Researcher: The target is a VOC family protein from Alphaproteobacteria, possibly a single domain of it, and the binder is a nanobody.

Target sequence: MLGVALLKVPVTDIDHAVAFYEEALGLAARFVAAEYGWAQLDGASVAIALYVPGRGGGDRSPGGSVDFHLSHDRLDELLSTVRRAAPDAAIHDNDDGSRSLEFTDPDGNSIKVMQRG

Starting nanobody, numbered sequentially rather than by an antibody scheme: QVQLVESGGGLVQAGGSLTLSCVASGRDFSSLSMGWFRQAPGKEREFVAAIYRLSGITNYADSVKGRFTISRDDAKNTVYLQMNSLKPEETAVYYCAADVVYVTGRGTYIADYWGQGTQVTVSS

Here is the predicted structure of the unmutated complex.
Amino acid sequence: MLGVALLKVPVTDIDHAVAFYEEALGLAARFVAAEYGWAQLDGASVAIALYVPGRGGGDRSPGGSVDFHLSHDRLDELLSTVRRAAPDAAIHDNDDGSRSLEFTDPDGNSIKVMQRG
Amino acid sequence: QVQLVESGGGLVQAGGSLTLSCVASGRDFSSLSMGWFRQAPGKEREFVAAIYRLSGITNYADSVKGRFTISRDDAKNTVYLQMNSLKPEETAVYYCAADVVYVTGRGTYIADYWGQGTQVTVSS
Repeated sequence: MLGVALLKVPVTDIDHAVAFYEEALGLAARFVAAEYGWAQLDGASVAIALYVPGRGGGDRSPGGSVDFHLSHDRLDELLSTVRRAAPDAAIHDNDDGSRSLEFTDPDGNSIKVMQRG
Repeated sequence: QVQLVESGGGLVQAGGSLTLSCVASGRDFSSLSMGWFRQAPGKEREFVAAIYRLSGITNYADSVKGRFTISRDDAKNTVYLQMNSLKPEETAVYYCAADVVYVTGRGTYIADYWGQGTQVTVSS
């Protein structure tokens, strides 16, 4: 059976990005290889990796939309934690009736967290 | 509520070394991201270093990279700043801080709790 092994986010500085995702989302680095421009974060249902473009992990420039969404049961609780590190964070009531928390990371990557069930 | 008490400041000659310590109390130390800031006379307080609670990752101001090292000892509820190759312009009051976070929109570090500071004087 196939599974998703990890999801990737392009960043400019591994140590800075690891600290951000820990403070904003409570994701802890399982593995940091800053010399190779790579880190893997635990705390979500699938591993999230951070990579510096052009070092073997991927080639996308940081910033703009990320090709996946996260989910969480309690967006209101998550918002207060996220806003300390990302003051632009806000919850949106979407046209299809869903809710999402949206913010940007230090490199301008747009992160979306969907309200679960 | 977090109380922070710094120690280890003093007078040191340029090129010398000094270790600052900060003992934290009032919350579980392992739940705190810790850092050091400094304020030179007539200047605003500036970020020096941080060490984070989950990953143990460290961040440094560019001006101190390679010369300063932040570390923590959770058994002693203590964070340290090892300062090597000190320069006269690093004369400042050094503050221990807790719940340190980088704020993306502002491009600066903030903290919720502060010590009273310890003076470091680097003579020529």

Where do they meet?

Modeller: Mainly along the target's helix from D15 to E23, the strand after it, and a patch comprising R84 to P87 and P106. All structures and binding changes here are computed, and confirming them would take experiments.

Researcher: The first step is Y52K+I57F+V101L. In CDR2, Y52 rests on target A19 and E23, and I57 on D15, V18 and A19. In CDR3, V101 meets target E23, R84 and A85. How does binding shift, if at all?

Modeller: It is predicted to shift far downward, with no reliable placement of the binder. Losing a ring while enlarging two hydrophobic side chains may spoil the fit. The starting design remains the reference, meaning the best so far.

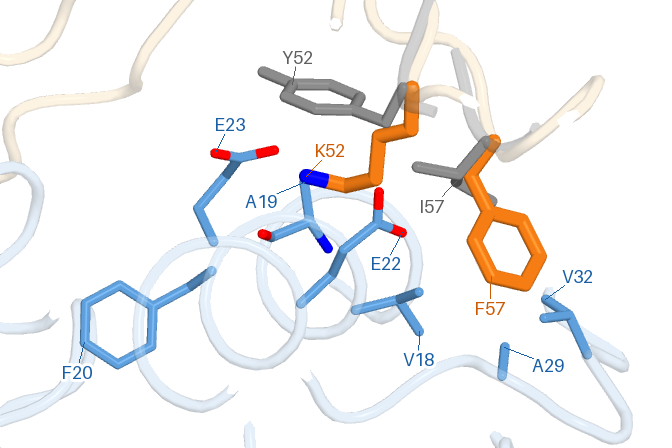
Binder I57F and Y52K are overlaid near target V18, A19 and E23, with old side chains gray, new ones orange and target residues blue. Throughout, dashed lines are the polar contacts of just the one model drawn; a bond that most other predictions lack is treated as absent in the text.

Researcher: D112 in CDR3 forms a salt bridge with target R84. Does D112R bring stronger binding than the reference?

Modeller: No, predicted binding weakens sharply, and the arrangement becomes uncertain. Reversing the charge probably turns attraction to R84 into repulsion.

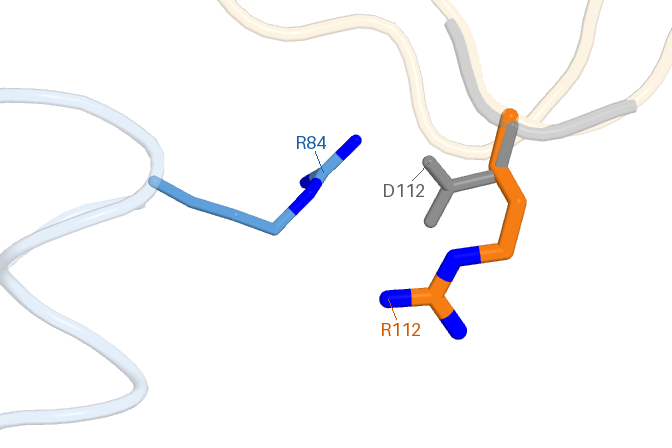
Binder D112R is overlaid beside target R84.

Researcher: V103 in CDR3 lies against target P87. Would V103I be preferred over the reference?

Modeller: No, the reference is expected to bind far better. The variant has no dependable contacts to inspect, but the space may be too tight for another carbon.

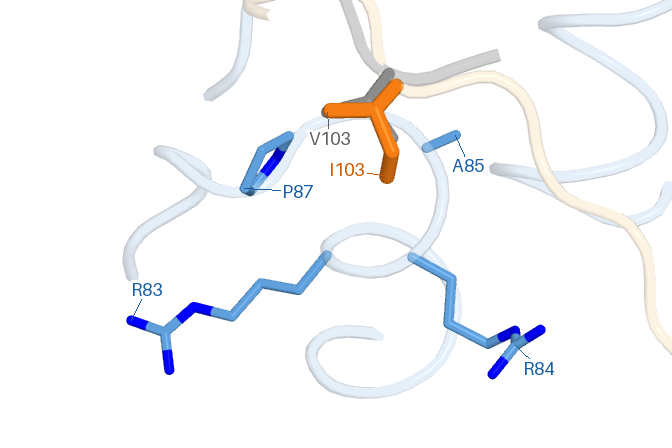
Binder V103I is shown near target R84, A85 and P87.

Researcher: S55 in CDR2 hydrogen-bonds to target E22 and the A29 backbone. In CDR3, Y102 touches target H16, while T104 meets target F20 and P106 and hydrogen-bonds to the A85 backbone. Which way does binding move with S55R+Y102F+T104V?

Modeller: Steeply downward in the prediction, leaving no convincing complex. Arginine may not fit where serine makes short hydrogen bonds, though the three effects cannot be separated.

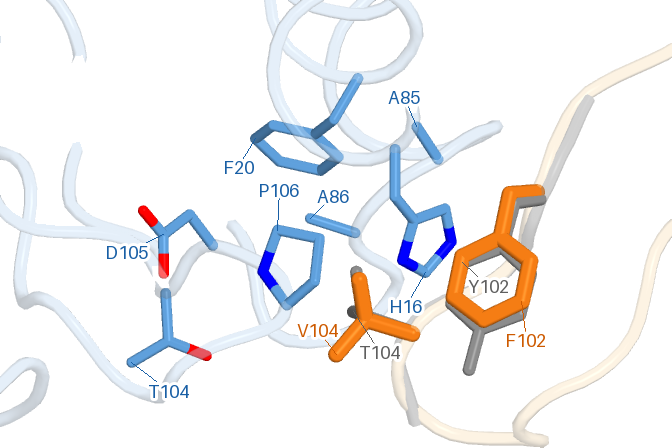
Binder T104V and Y102F are overlaid near target H16, F20 and P106.

Researcher: N59 in CDR2 only grazes target D15, H16 and A19. Is the N59G variant a stronger binder than the reference?

Modeller: No, it is modelled as much weaker, its position unresolved. Such faint contacts don't explain that, although glycine might loosen the CDR2 backbone.

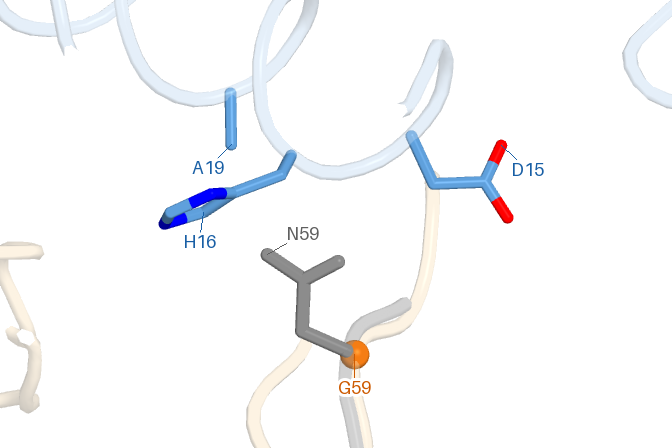
Binder N59G is overlaid beside target D15, H16 and A19.

Researcher: S33 in CDR1 hydrogen-bonds to target E23. Binder Y102 meets target H16, and binder T104 meets F20, A85 and P106. True or false: S33T+Y102R+T104P would favor binding.

Modeller: False; it is predicted to disfavor binding heavily, and no clear interface emerges. Proline lacks a backbone NH and could disrupt the pairing with A85, but either other substitution may contribute.

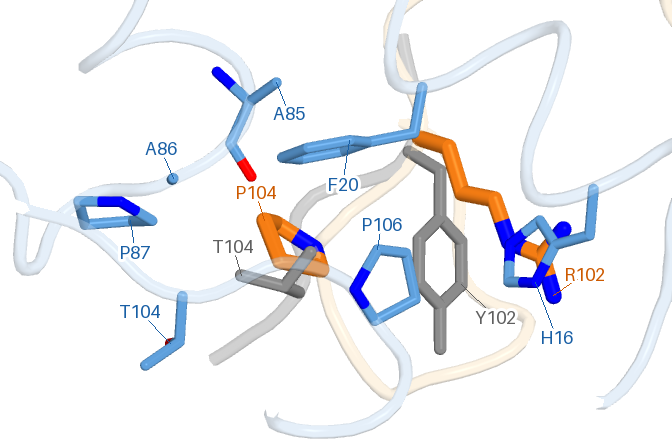
Binder T104P and Y102R are overlaid near target H16, F20 and A85.

Researcher: Binder I57 covers target D15, V18 and A19, its neighbor T58 brushes D15, and binder T104 pairs with A85. Can you tell me how binding shifts with I57S+T58A+T104P?

Modeller: Computed binding falls a long way, without a trustworthy placement. Proline is again a suspect, and serine would also give up hydrophobic contact with the helix.

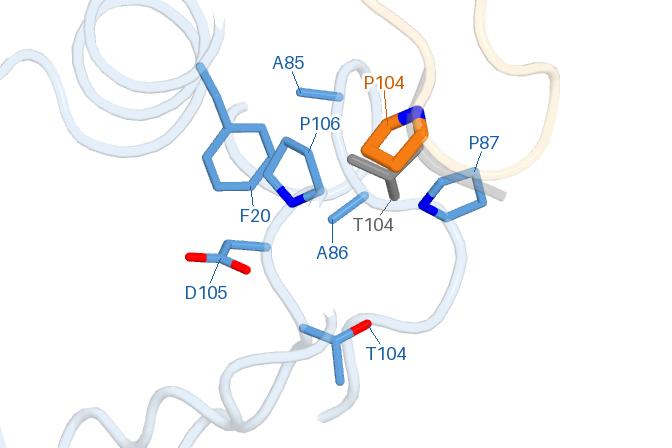
Binder T104P is overlaid among target F20, A85 and P106.

Researcher: S33H+D112Y replaces the binder's hydrogen-bond partner for target E23 and its salt-bridge partner for R84. Does stronger binding result?

Modeller: No, modelled binding weakens greatly and the geometry is unsettled. Histidine may crowd E23, and tyrosine cannot supply the negative charge that suits R84. Either could account for the loss.

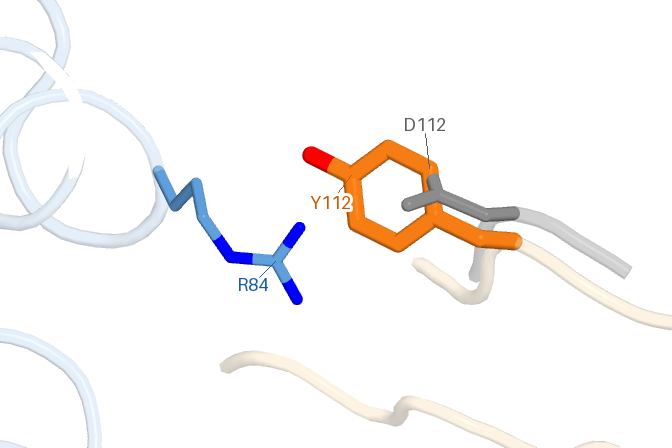
Binder D112Y is shown with target R84.

Researcher: Binder Y52 rests on target A19 and E23, while G105 in CDR3 has no lasting target contact. Would Y52F+G105P be preferred for engaging the target?

Modeller: Yes, it is predicted to bind better and becomes the reference. F52 keeps A19 but loses E23, and P105 still makes no steady contact. Binder R53 gains a salt bridge to target E23, S55 now touches A28, and N59 touches D15. Meanwhile, binder L54 leaves A28, and I57 leaves D15 and A19. Proline may stiffen CDR3, or removing the hydroxyl may free E23 for R53; neither substitution can take sole credit.

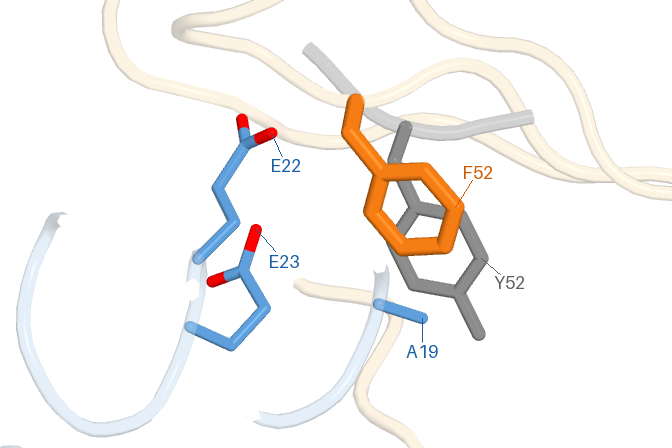
Binder Y52F is shown beside target A19, E22 and E23.

Researcher: Besides that salt bridge, R53 in CDR2 hydrogen-bonds through its backbone to target E22. Binder V101 sits against E23, R84 and A85. Which direction does binding take with R53S+V101I?

Modeller: Sharply downward, as computed, with no well-defined complex. Serine cannot keep the salt bridge, and isoleucine may overfill the space between the target's helices.

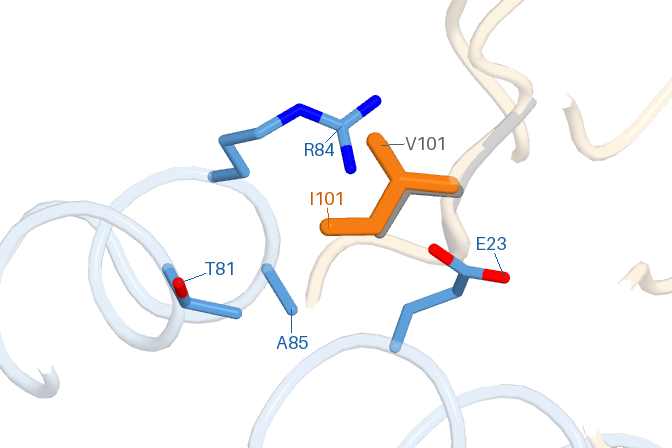
Binder V101I is overlaid among target E23, R84 and A85.

Researcher: In this reference, binder Y102 hydrogen-bonds to target H16 and lies against both H16 and P106. Does Y102E make a stronger binder?

Modeller: No, a far weaker one is predicted, and its contacts are uncertain. A flexible, charged glutamate is probably a poor replacement for a broad aromatic surface against those two rings.

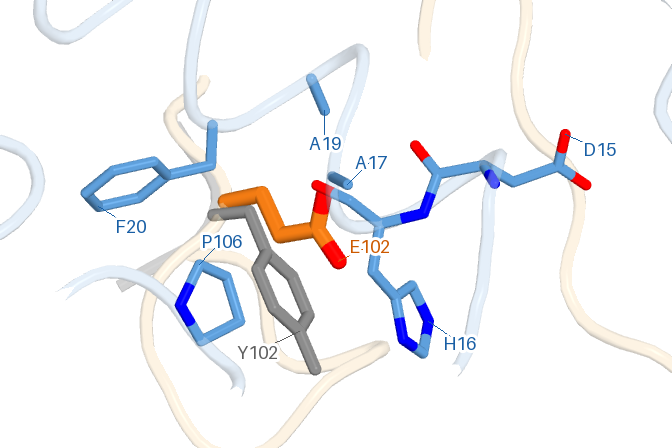
Binder Y102E is overlaid near target H16, F20 and P106.

Researcher: Binder V103 now leans on target A85. True or false: V103I would favor binding in this setting.

Modeller: False; expected binding again drops steeply, with no secure placement. The same result in two backgrounds suggests little tolerance for extra bulk, however conservative the substitution looks.

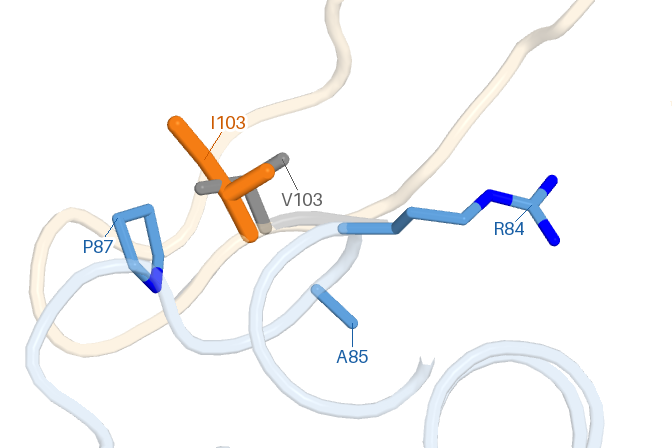
Binder V103I is shown beside target R84, A85 and P87.

Researcher: Y102S removes the binder's ring from target H16 and P106 but keeps a hydroxyl. How does binding shift, if at all?

Modeller: Far downward in the prediction, and the interface is unresolved. Serine is probably too short to reproduce either the packing or the hydrogen bond.

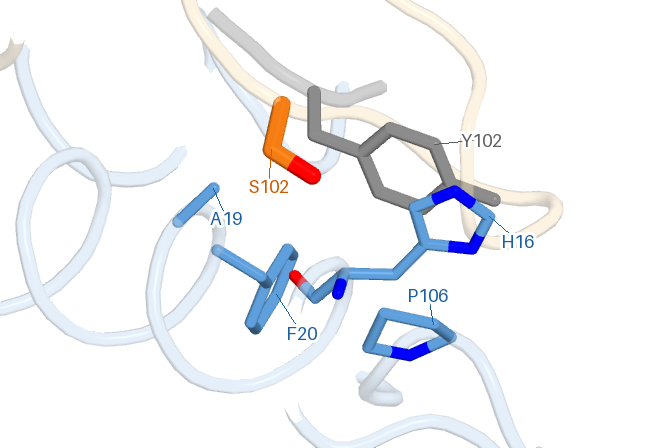
Binder Y102S is overlaid near target H16 and P106.

Researcher: F52P+Y102S makes that same change and also replaces the binder's ring on target A19. Does it strengthen binding over the reference?

Modeller: No, computed binding weakens severely, with no credible arrangement. Y102S alone already does that, so proline's own effect is hidden.

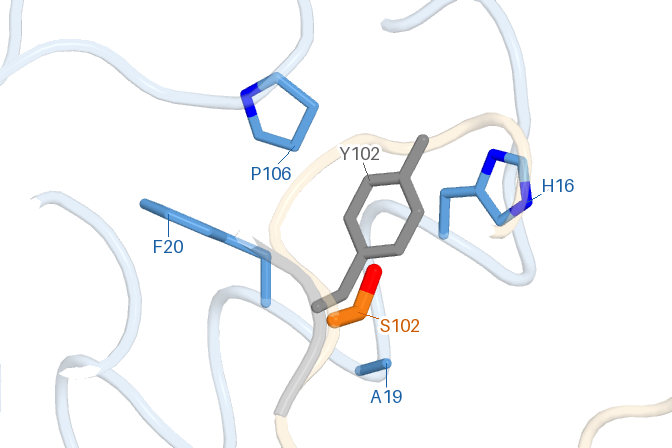
Binder Y102S is overlaid among target H16, A19, F20 and P106.

Researcher: Y109 in CDR3 also touches target H16, alongside binder Y102. Would Y102M+Y109F be preferred?

Modeller: No, the reference is predicted to bind much better, and the variant cannot be placed reliably. Methionine is hydrophobic but lacks tyrosine's flat ring and hydroxyl, which may matter at H16. The share due to Y109F is unknown.

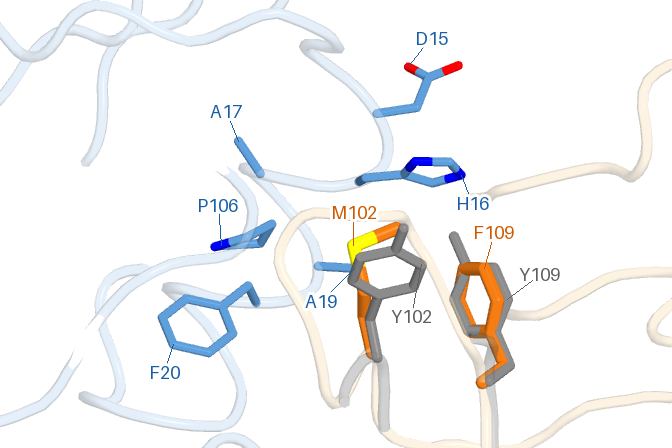
Binder Y102M and Y109F are overlaid around target H16 and P106.

Researcher: Binder F52 touches target A19, and I57 touches V18 and V32. Binder T104 rests on target F20, A86 and D105, hydrogen-bonding to the backbones of A85 and D105. Which way does binding move with F52Y+I57V+T104V?

Modeller: Upward in the prediction, making this the reference. Y52 touches A19 and regains E23, while V57 covers V18 and A19. V104 loses the bond to D105, keeps the backbone pairing with A85, and nestles against F20, A86 and P106. Binder L54 takes over target A28 from S55, which regains its bond to A29, and N59 loses its contacts with D15.

Valine has roughly threonine's shape with a methyl replacing the hydroxyl, which plausibly suits that nonpolar patch. Its contribution isn't isolated, but its presence here suggests that the loss with S55R+Y102F+T104V arises from the other substitutions or the different background.

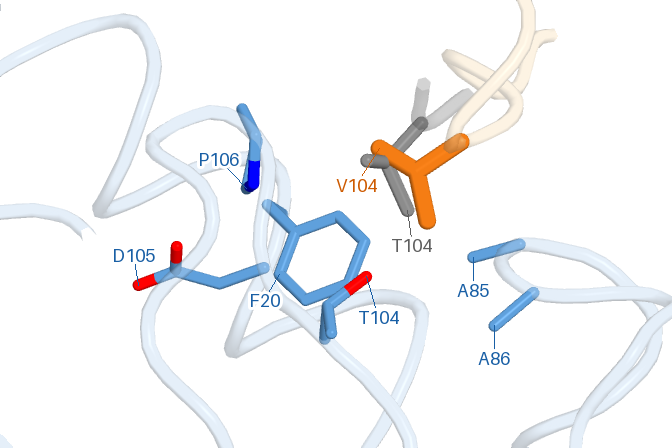
Binder T104V is shown among target F20, A85, A86 and P106.

Researcher: Binder S33 hydrogen-bonds to target E23, and V103 is back against P87. Is S33T+V103Y a stronger binder than this reference?

Modeller: No, it is modelled as far weaker, with no clear binding geometry. Tyrosine's size fits the idea that position 103 is cramped, though threonine's added methyl could also disturb the bond to E23.

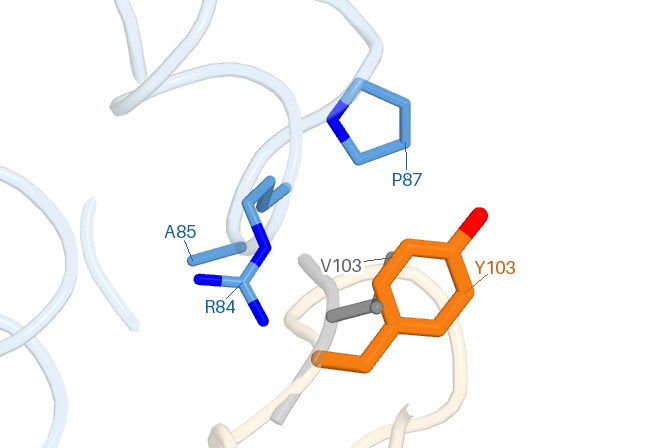
Binder V103Y is shown near target R84, A85 and P87.

Researcher: T108 in CDR3 makes no consistent contact with the target. True or false: T108G would favor binding.

Modeller: True, according to the prediction, and it is carried forward. G108 has no steady target contact either, so contacts don't explain the gain. Glycine may let the loop turn with less strain.

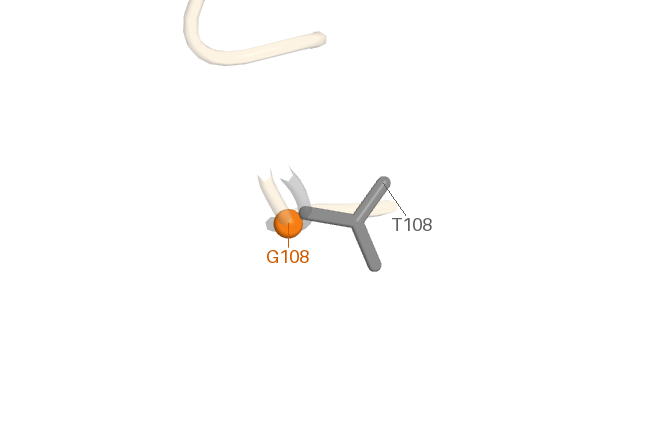
Binder T108G is shown with no target residue close enough to draw.

Researcher: Which design is best overall?

Modeller: The one carrying I57V+T104V+G105P+T108G, with position 52 back to tyrosine. It is predicted to bind far better than the start, through a confidently modelled interface.

Its sequence is: QVQLVESGGGLVQAGGSLTLSCVASGRDFSSLSMGWFRQAPGKEREFVAAIYRLSGVTNYADSVKGRFTISRDDAKNTVYLQMNSLKPEETAVYYCAADVVYVVPRGGYIADYWGQGTQVTVSS

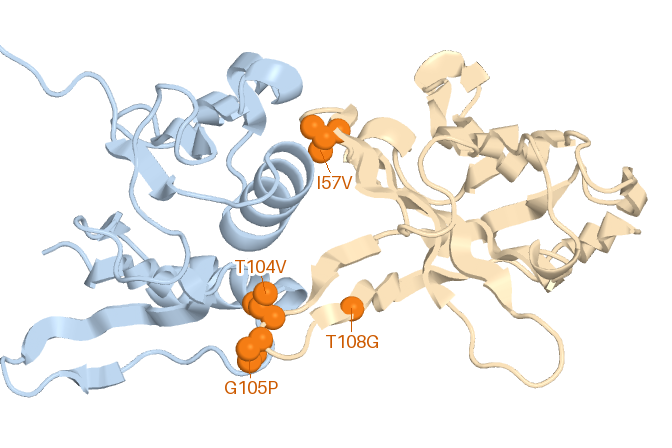
The whole final complex shows the target in pale blue and the binder in pale orange, with side chains changed from the start as orange spheres.

Researcher: What does this target want from a binder?

Modeller: The predictions favor hydrogen bonds to the acidic end of its helix: binder S33 to target E23, and the backbone of R53 to S55, plus the S55 side chain, to E22. Nearby they favor an aromatic ring at binder position 52 on target A19, leucine at 54 by A28, and a compact hydrophobic residue at 57 on V18.

In CDR3, they favor valines at 101, 103 and 104, fitting around target F20, R84 to P87 and P106, with backbone bonds from binder D99 to R84 and V104 to A85. Tyrosine at 102 suits target H16, and aspartate at 112 suits R84. Proline at 105 and glycine at 108 may help shape the binder's loop.

They disfavor extra bulk at binder position 103, a small or acidic residue at 102, a positive charge at 112 and glycine at 59. Proline at 104 and larger residues at 33, 55 or 101 also look risky, though that evidence comes only from combined substitutions.